# Fitting a minibinder to a winged helix-turn-helix domain

How can a small protein cover exposed hydrophobic side chains while accommodating the charges around them? This site, on a winged helix-turn-helix domain-containing protein from Nocardioides, sets tryptophan and valine among lysines and arginines.

Target sequence: MLAVQDVRLDPTSRQVWRGDREIRLSRKEFQLLHALMARPGDIVTRGELMADVWQTSFYTNSKTIDVHLGWLRRKLGDDPRKPTLITTHRGRGLRFEPVGDPVAR

Starting minibinder, 89 residues: SEEERRRRRREKLDRVEQRVDRELEILFAKVDLLVEEGGGEEAFERALRRFLRFVRREARKVLPEEERREFEEDYAGLYHTYRRLVRRR

Structure prediction before any mutation:
């Protein structure tokens, strides 16, 4: 069981919760979230995500990460304009934030 | 057993999602090409419609009707997401 902020993820059952609400995710959305929550606070590179989640060195499809991230954020209720769970760090990768940040953007 | 039936159903869904993800990557490769060449919004729309038909067929194999709509909804939204990318501003 991984828990970061109010998000809980059970790798065995493939269940995810935001607070007390269970979130249904697709296989890829779950794998993307799991990869990020396994290293909270760390930037996970797009290459690492392609290797770990999509199991490919085929980088021409980096848009697949962004599409699945958009779906994942929507299902988690994470506003892409002001994200508090998953942040994008251009040129570096994605990070699951270990704490919510109410301070200005 | 009932538990074994549920497990087999989840495995079928996983395989469908894998096939859909592979086809989605093919669609993204076409989008990359169209963006680089600066054309083909009609070609993208045809590719997206073909992809969505594929998603619908695959979902029918494993999901009841009420769950199919939810499964398909995200893929249908790709039209709006990628229209801006293909059209170039």
């Amino acid at each position: 069981m991984l828990a970061v902020q109010d998000v809980r993820l059970d790798p065995t059952s493939r269940q995810v919760w935001r607070g007390d609400r269970e979130i249904r995710l697709s296989r890829k959305e779950f794998q993307l979230l799991h990869a990020l929550m396994a290293r909270p606070g760390d930037i996970v590179t797009r290459g690492e995500l392609m290797a770990d989640v999509w199991q490919t060195s085929f980088y021409t499809n980096s848009k697949t990460i962004d599409v699945h991230l958009g779906w994942l954020r929507r299902k988690l209720g994470d506003d892409p304009r002001k994200p508090t769970l998953i942040t994008t760090h251009r040129g570096r990768g994605l990070r699951f934030e270990p704490v919510g940040d109410p301070v200005a953007r | 057993s009932e538990e074994e039936r549920r497990r087999r159903r989840r495995e079928k869904l996983d395989r469908v999602e894998q096939r859909v993800d592979r086809e989605l990557e093919i669609l993204f490769a076409k989008v990359d090409l169209l963006v680089e060449e600066g054309g083909g919004e009609e070609a993208f729309e045809r590719a997206l419609r073909r992809f969505l038909r594929f998603v619908r067929r695959e979902a029918r194999k494993v999901l009841p009707e009420e769950e199919r709509r939810e499964f398909e909804e995200d893929y249908a939204g790709l039209y709006h997401t990628y229209r801006r990318l293909v059209r170039r501003r």

All structures and outcomes here are computed, and none is confirmed by experiment. Target residues are always marked as such; all others belong to the binder.

## 1. Y75V/Y82E

Y75 rests against target W71, and Y82 against target K63 and V67. Can Y75V/Y82E be regarded as beneficial for binding?

Prediction: No, it is highly detrimental, and no reliable binding pose emerges. Shrinking one aromatic side chain and making the other charged probably spoils hydrophobic packing.

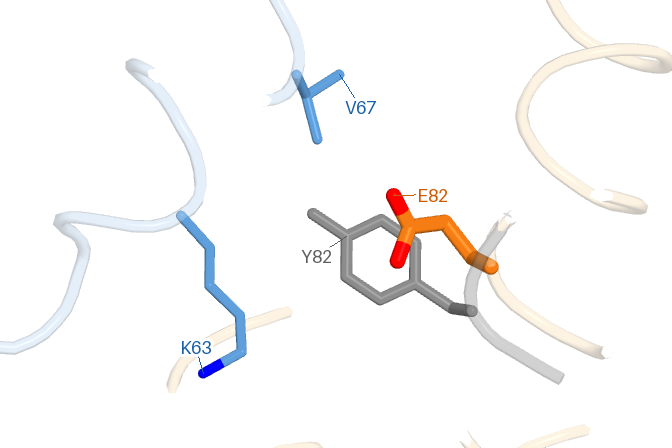
Y82E overlaid on the earlier pose by target K63 and V67, with the old side chain gray, the new orange and target residues blue. Throughout, dashed lines are the polar contacts of just the one model drawn; the text goes by what most predictions agree on, which may be fewer bonds.

## 2. F28L/E70D

F28 lies against target K63, T64 and V67, while E70 has no lasting target contact. Does F28L/E70D outperform the starting design?

Prediction: Yes, it does, becoming the best design so far. L28 keeps the same partners, and D70 gains none. Leucine may fit this patch more comfortably, but the contacts do not explain the gain.

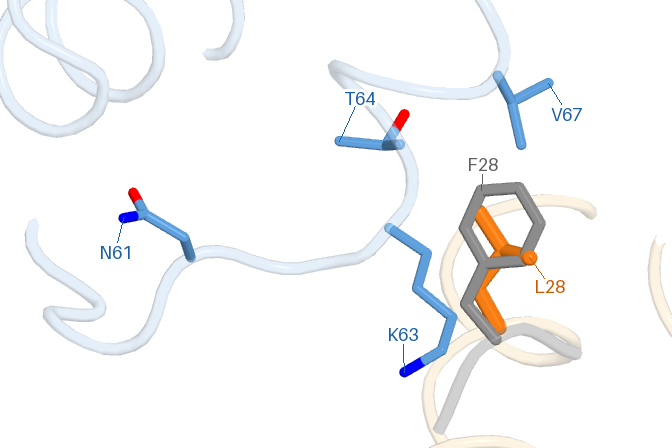
F28L beside target N61, K63, T64 and V67.

## 3. D14P/E25K/E67Q/L85K

D14 and E67 form salt bridges with target R14 and R24, respectively. E25 hydrogen-bonds to target W54 and T64, and L85 touches target K63. How would D14P/E25K/E67Q/L85K change the interaction?

Prediction: It would weaken it greatly, leaving no dependable pose. Proline may disrupt the first helix, and added positive charge probably suits this basic surface poorly.

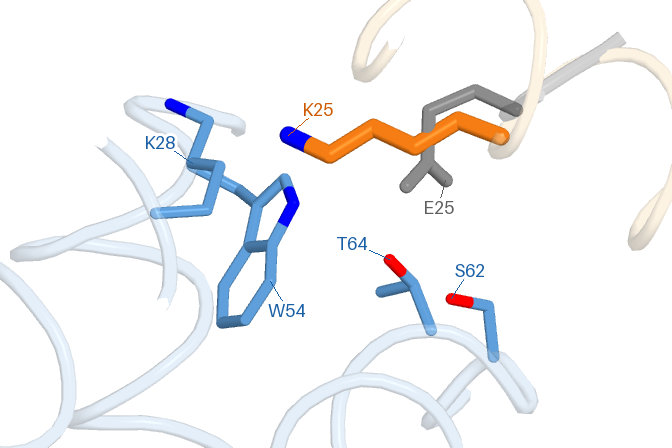
E25K overlaid on the earlier pose, near target K28, W54 and T64.

## 4. E25K/L85K

Is E25K/L85K alone, altering those same contacts with target W54, T64 and K63, a poorer binder than the best design so far?

Prediction: Yes, much poorer, with no settled pose. The two lysines suffice to do harm, perhaps through repulsion from the target's own lysines.

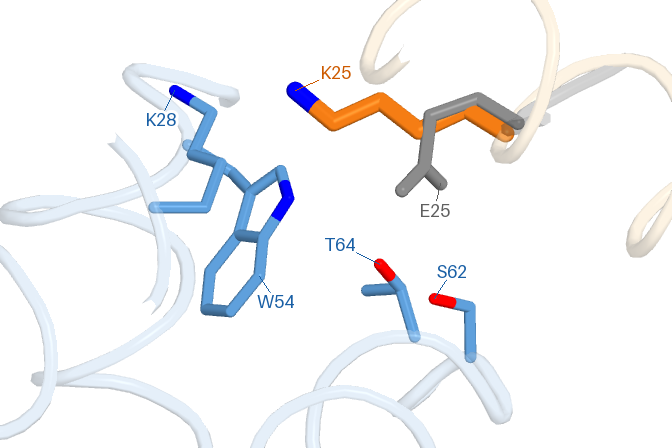
E25K superimposed on the earlier pose, beside target W54, S62 and T64.

## 5. E17T/E25S

E17 touches target S26 and hydrogen-bonds to the backbone of target R27; E25 bonds to target W54 and T64. Is E17T/E25S beneficial?

Prediction: No, it is strongly detrimental, and the binder's placement becomes uncertain. Threonine may be too short to reach the target backbone, though this mutant cannot separate the two mutations.

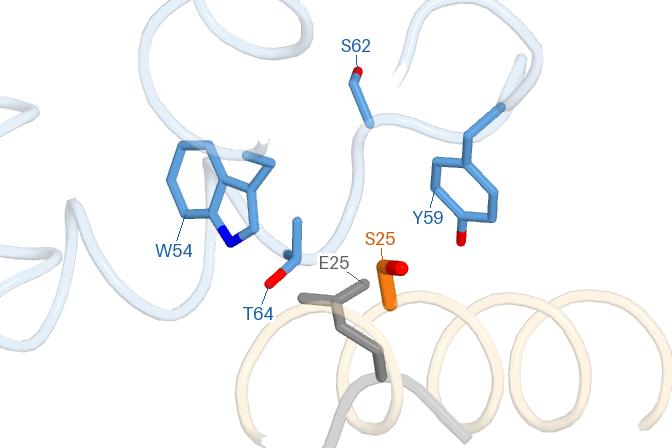
E25S with target W54, Y59, S62 and T64.

## 6. D14E/L24K/D74S/Y75V

L24, D74 and Y75 all contact target W71. D74 also forms salt bridges with target R74 and K75, as D14 does with target R14. Does D14E/L24K/D74S/Y75V outperform the best design so far?

Prediction: No, it underperforms badly and yields no convincing complex. One possible cause is poorer hydrophobic cover for the target tryptophan.

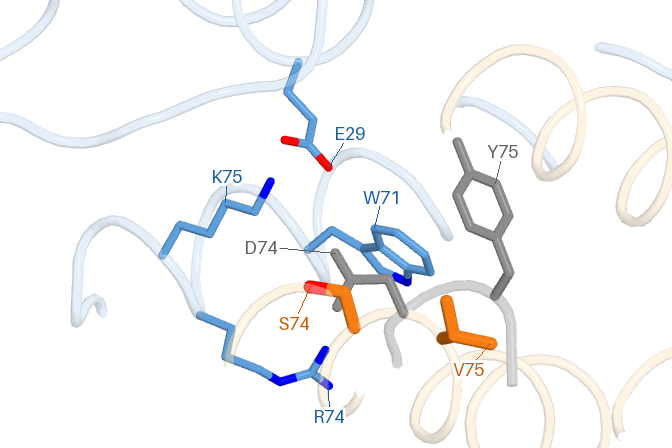
D74S and Y75V near target E29, W71, R74 and K75.

## 7. R6L/E67Y

R6 has no consistent target partner, while E67 pairs with target R24. How would R6L/E67Y change binding?

Prediction: It would weaken it sharply, with no clear pose. Tyrosine's bulk or the lost charge pair could be responsible, but R6L may also contribute.

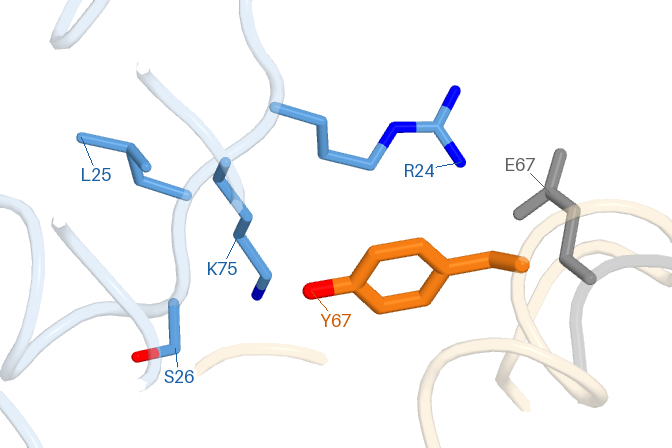
E67Y overlaid on the earlier pose, near target R24, S26 and K75.

## 8. E25Q/E67W

E25 hydrogen-bonds to target W54 and T64, and E67 bridges to target R24. Is E25Q/E67W a poorer binder?

Prediction: Yes, far poorer, and it cannot be placed reliably. A second setback with an aromatic residue at binder position 67 suggests that rings fit badly there, although neither is tested alone.

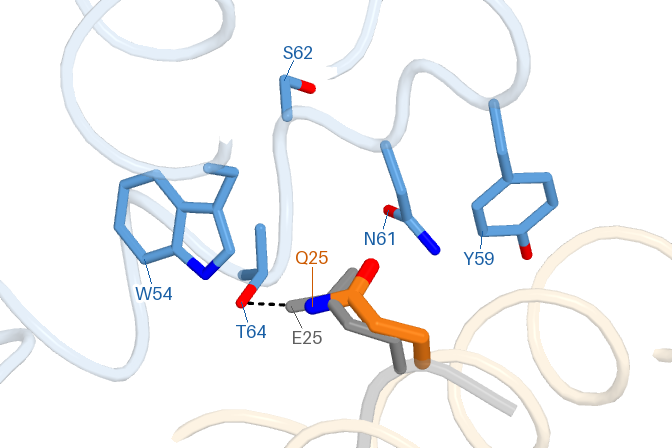
E25Q among target W54, N61, S62 and T64.

## 9. E17L/I26R/E73G/D74A

E17 meets target S26 and R27, and D74 meets target W71, R74 and K75. I26 and E73 lack stable target contacts. Does E17L/I26R/E73G/D74A outperform the best design so far?

Prediction: No, it falls far short, without a defined pose. Leucine's side chain cannot hydrogen-bond, and glycine may loosen the third helix; either could matter.

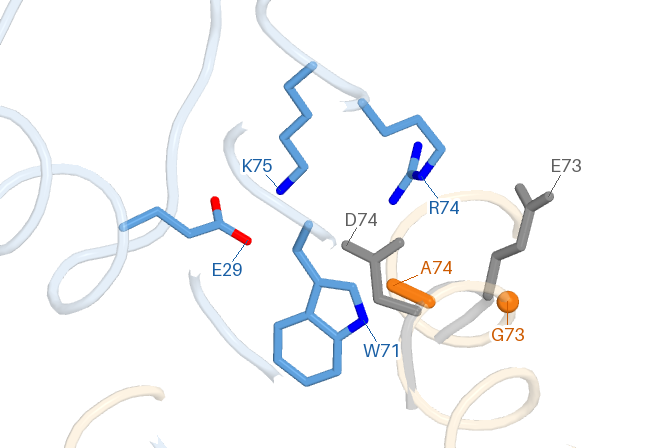
D74A and E73G overlaid on the earlier pose, near target W71, R74 and K75.

## 10. E17Q/D21S

E17 bonds to the backbone of target R27, and D21 lies against target K28. How would E17Q/D21S change the interaction?

Prediction: It would weaken it severely, and no trustworthy pose remains. Removing two negative charges beside this basic stretch probably costs attraction.

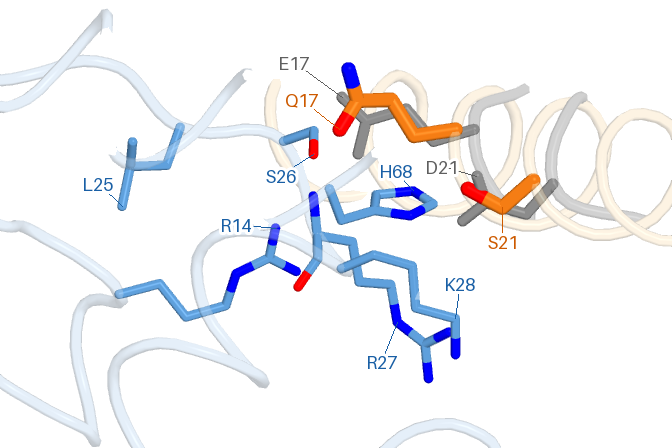
E17Q and D21S overlaid on the earlier pose, near target S26, R27, K28 and H68.

## 11. E67R/L78F

E67 pairs with target R24, while L78 nestles against target V67 and W71. Is E67R/L78F a poorer binder?

Prediction: Yes, much poorer, with its placement unresolved. Arginine may repel target R24, and phenylalanine may crowd the hydrophobic patch.

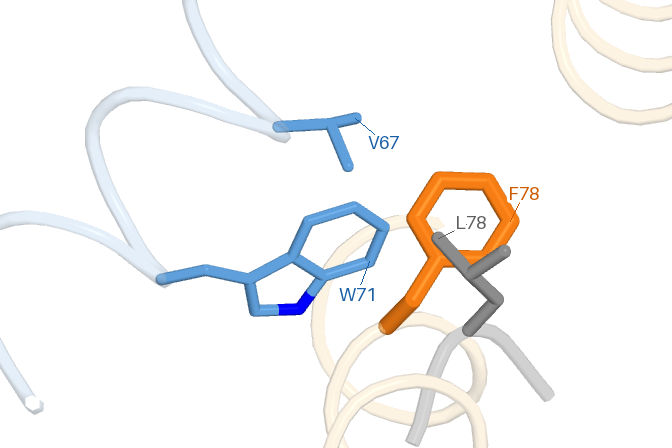
L78F beside target V67 and W71.

## 12. L13E/E25S

L13 makes no persistent target contact, whereas E25 hydrogen-bonds to target W54 and T64. Is L13E/E25S a poorer binder?

Prediction: No, it is a better binder, and both mutations carry forward. E13 grazes target R24, and S25 has no regular partner. R10 now meets target R14, while E17 exchanges contact with target S26 for packing and a backbone hydrogen bond at target K28.

The E25 hydrogen bonds thus appear dispensable. That points toward E17T as the problem in mutant 5, unless L13E compensates here.

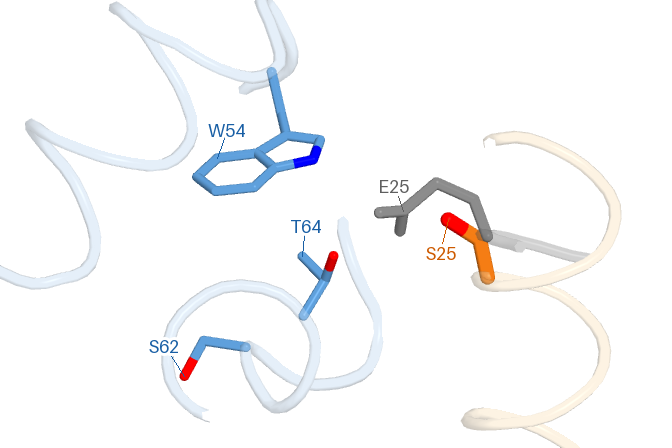
E25S near target W54, S62 and T64.

## 13. E23A/G77M

Neither E23, in the first helix, nor G77, in the third, touches the target consistently. Can E23A/G77M be regarded as beneficial?

Prediction: Yes, it is beneficial, and both mutations are kept. A23 gains no partner, and M77 just brushes target W71. V31 and L85 gain packing against target K63 and V67, respectively. Both new residues favor helices, so they may steady the binding face.

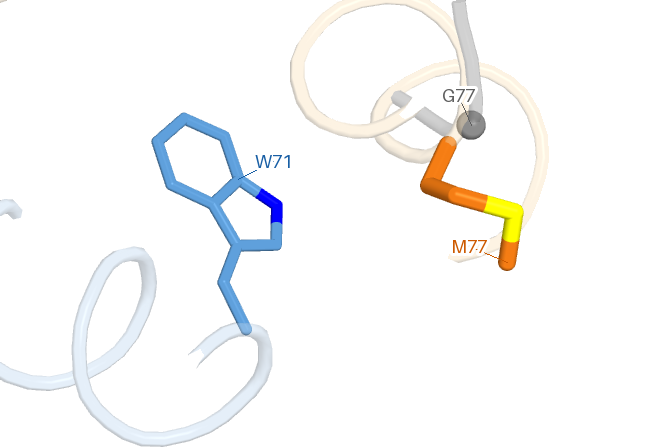
G77M beside target W71.

## 14. V16A/R60K/E67Q/D74A

V16, R60 and, by now, E67 lack lasting target contacts. D74 touches target W71 and bridges to target R74 and K75, but sits near the negative target E29. Does V16A/R60K/E67Q/D74A outperform the best design so far?

Prediction: Yes, it does, and all four mutations carry forward. The binder shifts: A74 stays against target W71, Q67 meets target S26, and A16 and K60 remain unengaged. E66 now engages target R74 and K75, and D32 hydrogen-bonds to target N61, although R6 loses a salt bridge to target E22.

Less repulsion may help, since D74 is gone and R9 no longer sits near target R24, but no single mutation can be credited.

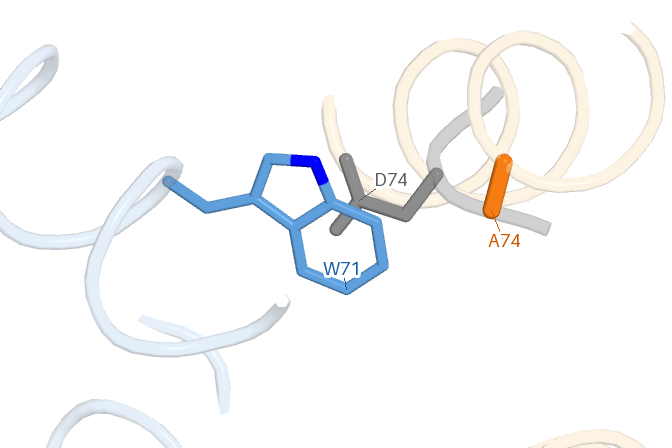
D74A beside target W71, with the old binder overlaid on the new pose.

## 15. D14V/E66I

D14 pairs with target R14 and touches target R27; E66 pairs with target R74 and touches target K75. How would D14V/E66I change binding?

Prediction: It would weaken it drastically, leaving no credible pose. The likely reason is that hydrophobic side chains cannot replace either salt bridge.

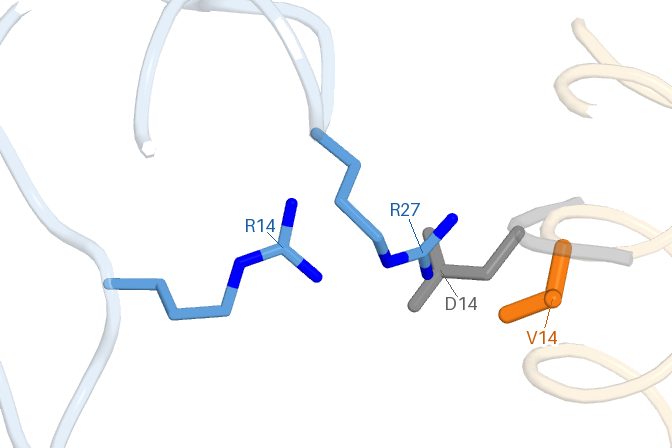
D14V near target R14 and R27.

## 16. A29S/R68L

A29 lightly brushes target T60 and N61, while R68 has no regular target partner. Is A29S/R68L a poorer binder?

Prediction: Yes, far poorer. S29 hydrogen-bonds to target N61, and L28 packs against it too. However, E17 loses its packing with target R27 and its bond to the target K28 backbone, and Q67 leaves target S26. The local gain may come at the expense of fit elsewhere.

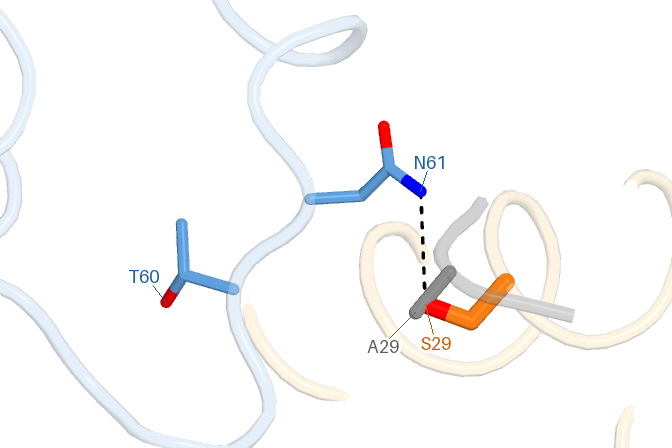
A29S beside target T60 and N61.

## Which design comes out best?

Mutant 14 is the overall best, predicted to bind far better than the start. It carries L13E/V16A/E23A/E25S/F28L/R60K/E67Q/E70D/D74A/G77M.

Final sequence: SEEERRRRRREKEDRAEQRVDRALSILLAKVDLLVEEGGGEEAFERALRRFLRFVRREAKKVLPEEQRRDFEEAYAMLYHTYRRLVRRR

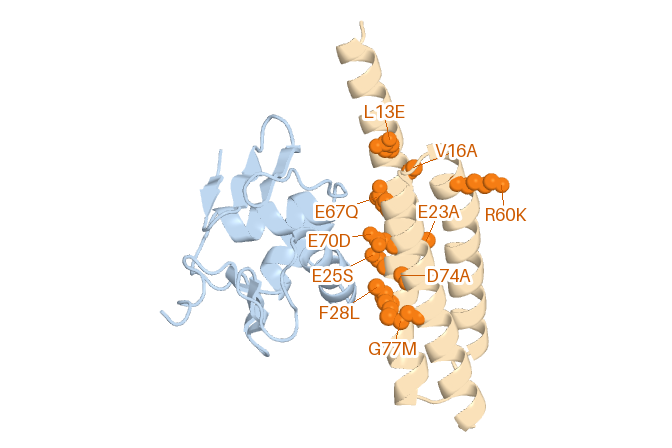
The final complex, with the target pale blue, the binder pale orange and side chains that differ from the start as orange spheres.

## What does this target want from a binder?

The predictions favor hydrophobic packing bordered by well-placed acids. On the first helix, D14 pairs with target R14, E17 reaches the backbone of target R27 and K28, D21 hydrogen-bonds to target W54 and H68, and D32 engages target N61 and K63. Aliphatic L28 covers target K63, T64 and V67, with V31 also against that lysine.

On the third helix, aromatic F71 and small A74 lie against target W71, and E73 hydrogen-bonds to it. Acidic E66 and D70 engage target R74 and K75.

The predictions tolerate losing some acids, as with S25, Q67 and A74. They disfavor mutants that replace D14 or E17, put lysine on the binding face, shrink Y75, or place an aromatic residue or arginine at position 67. Because every mutant combines mutations, these preferences for individual positions remain inferences.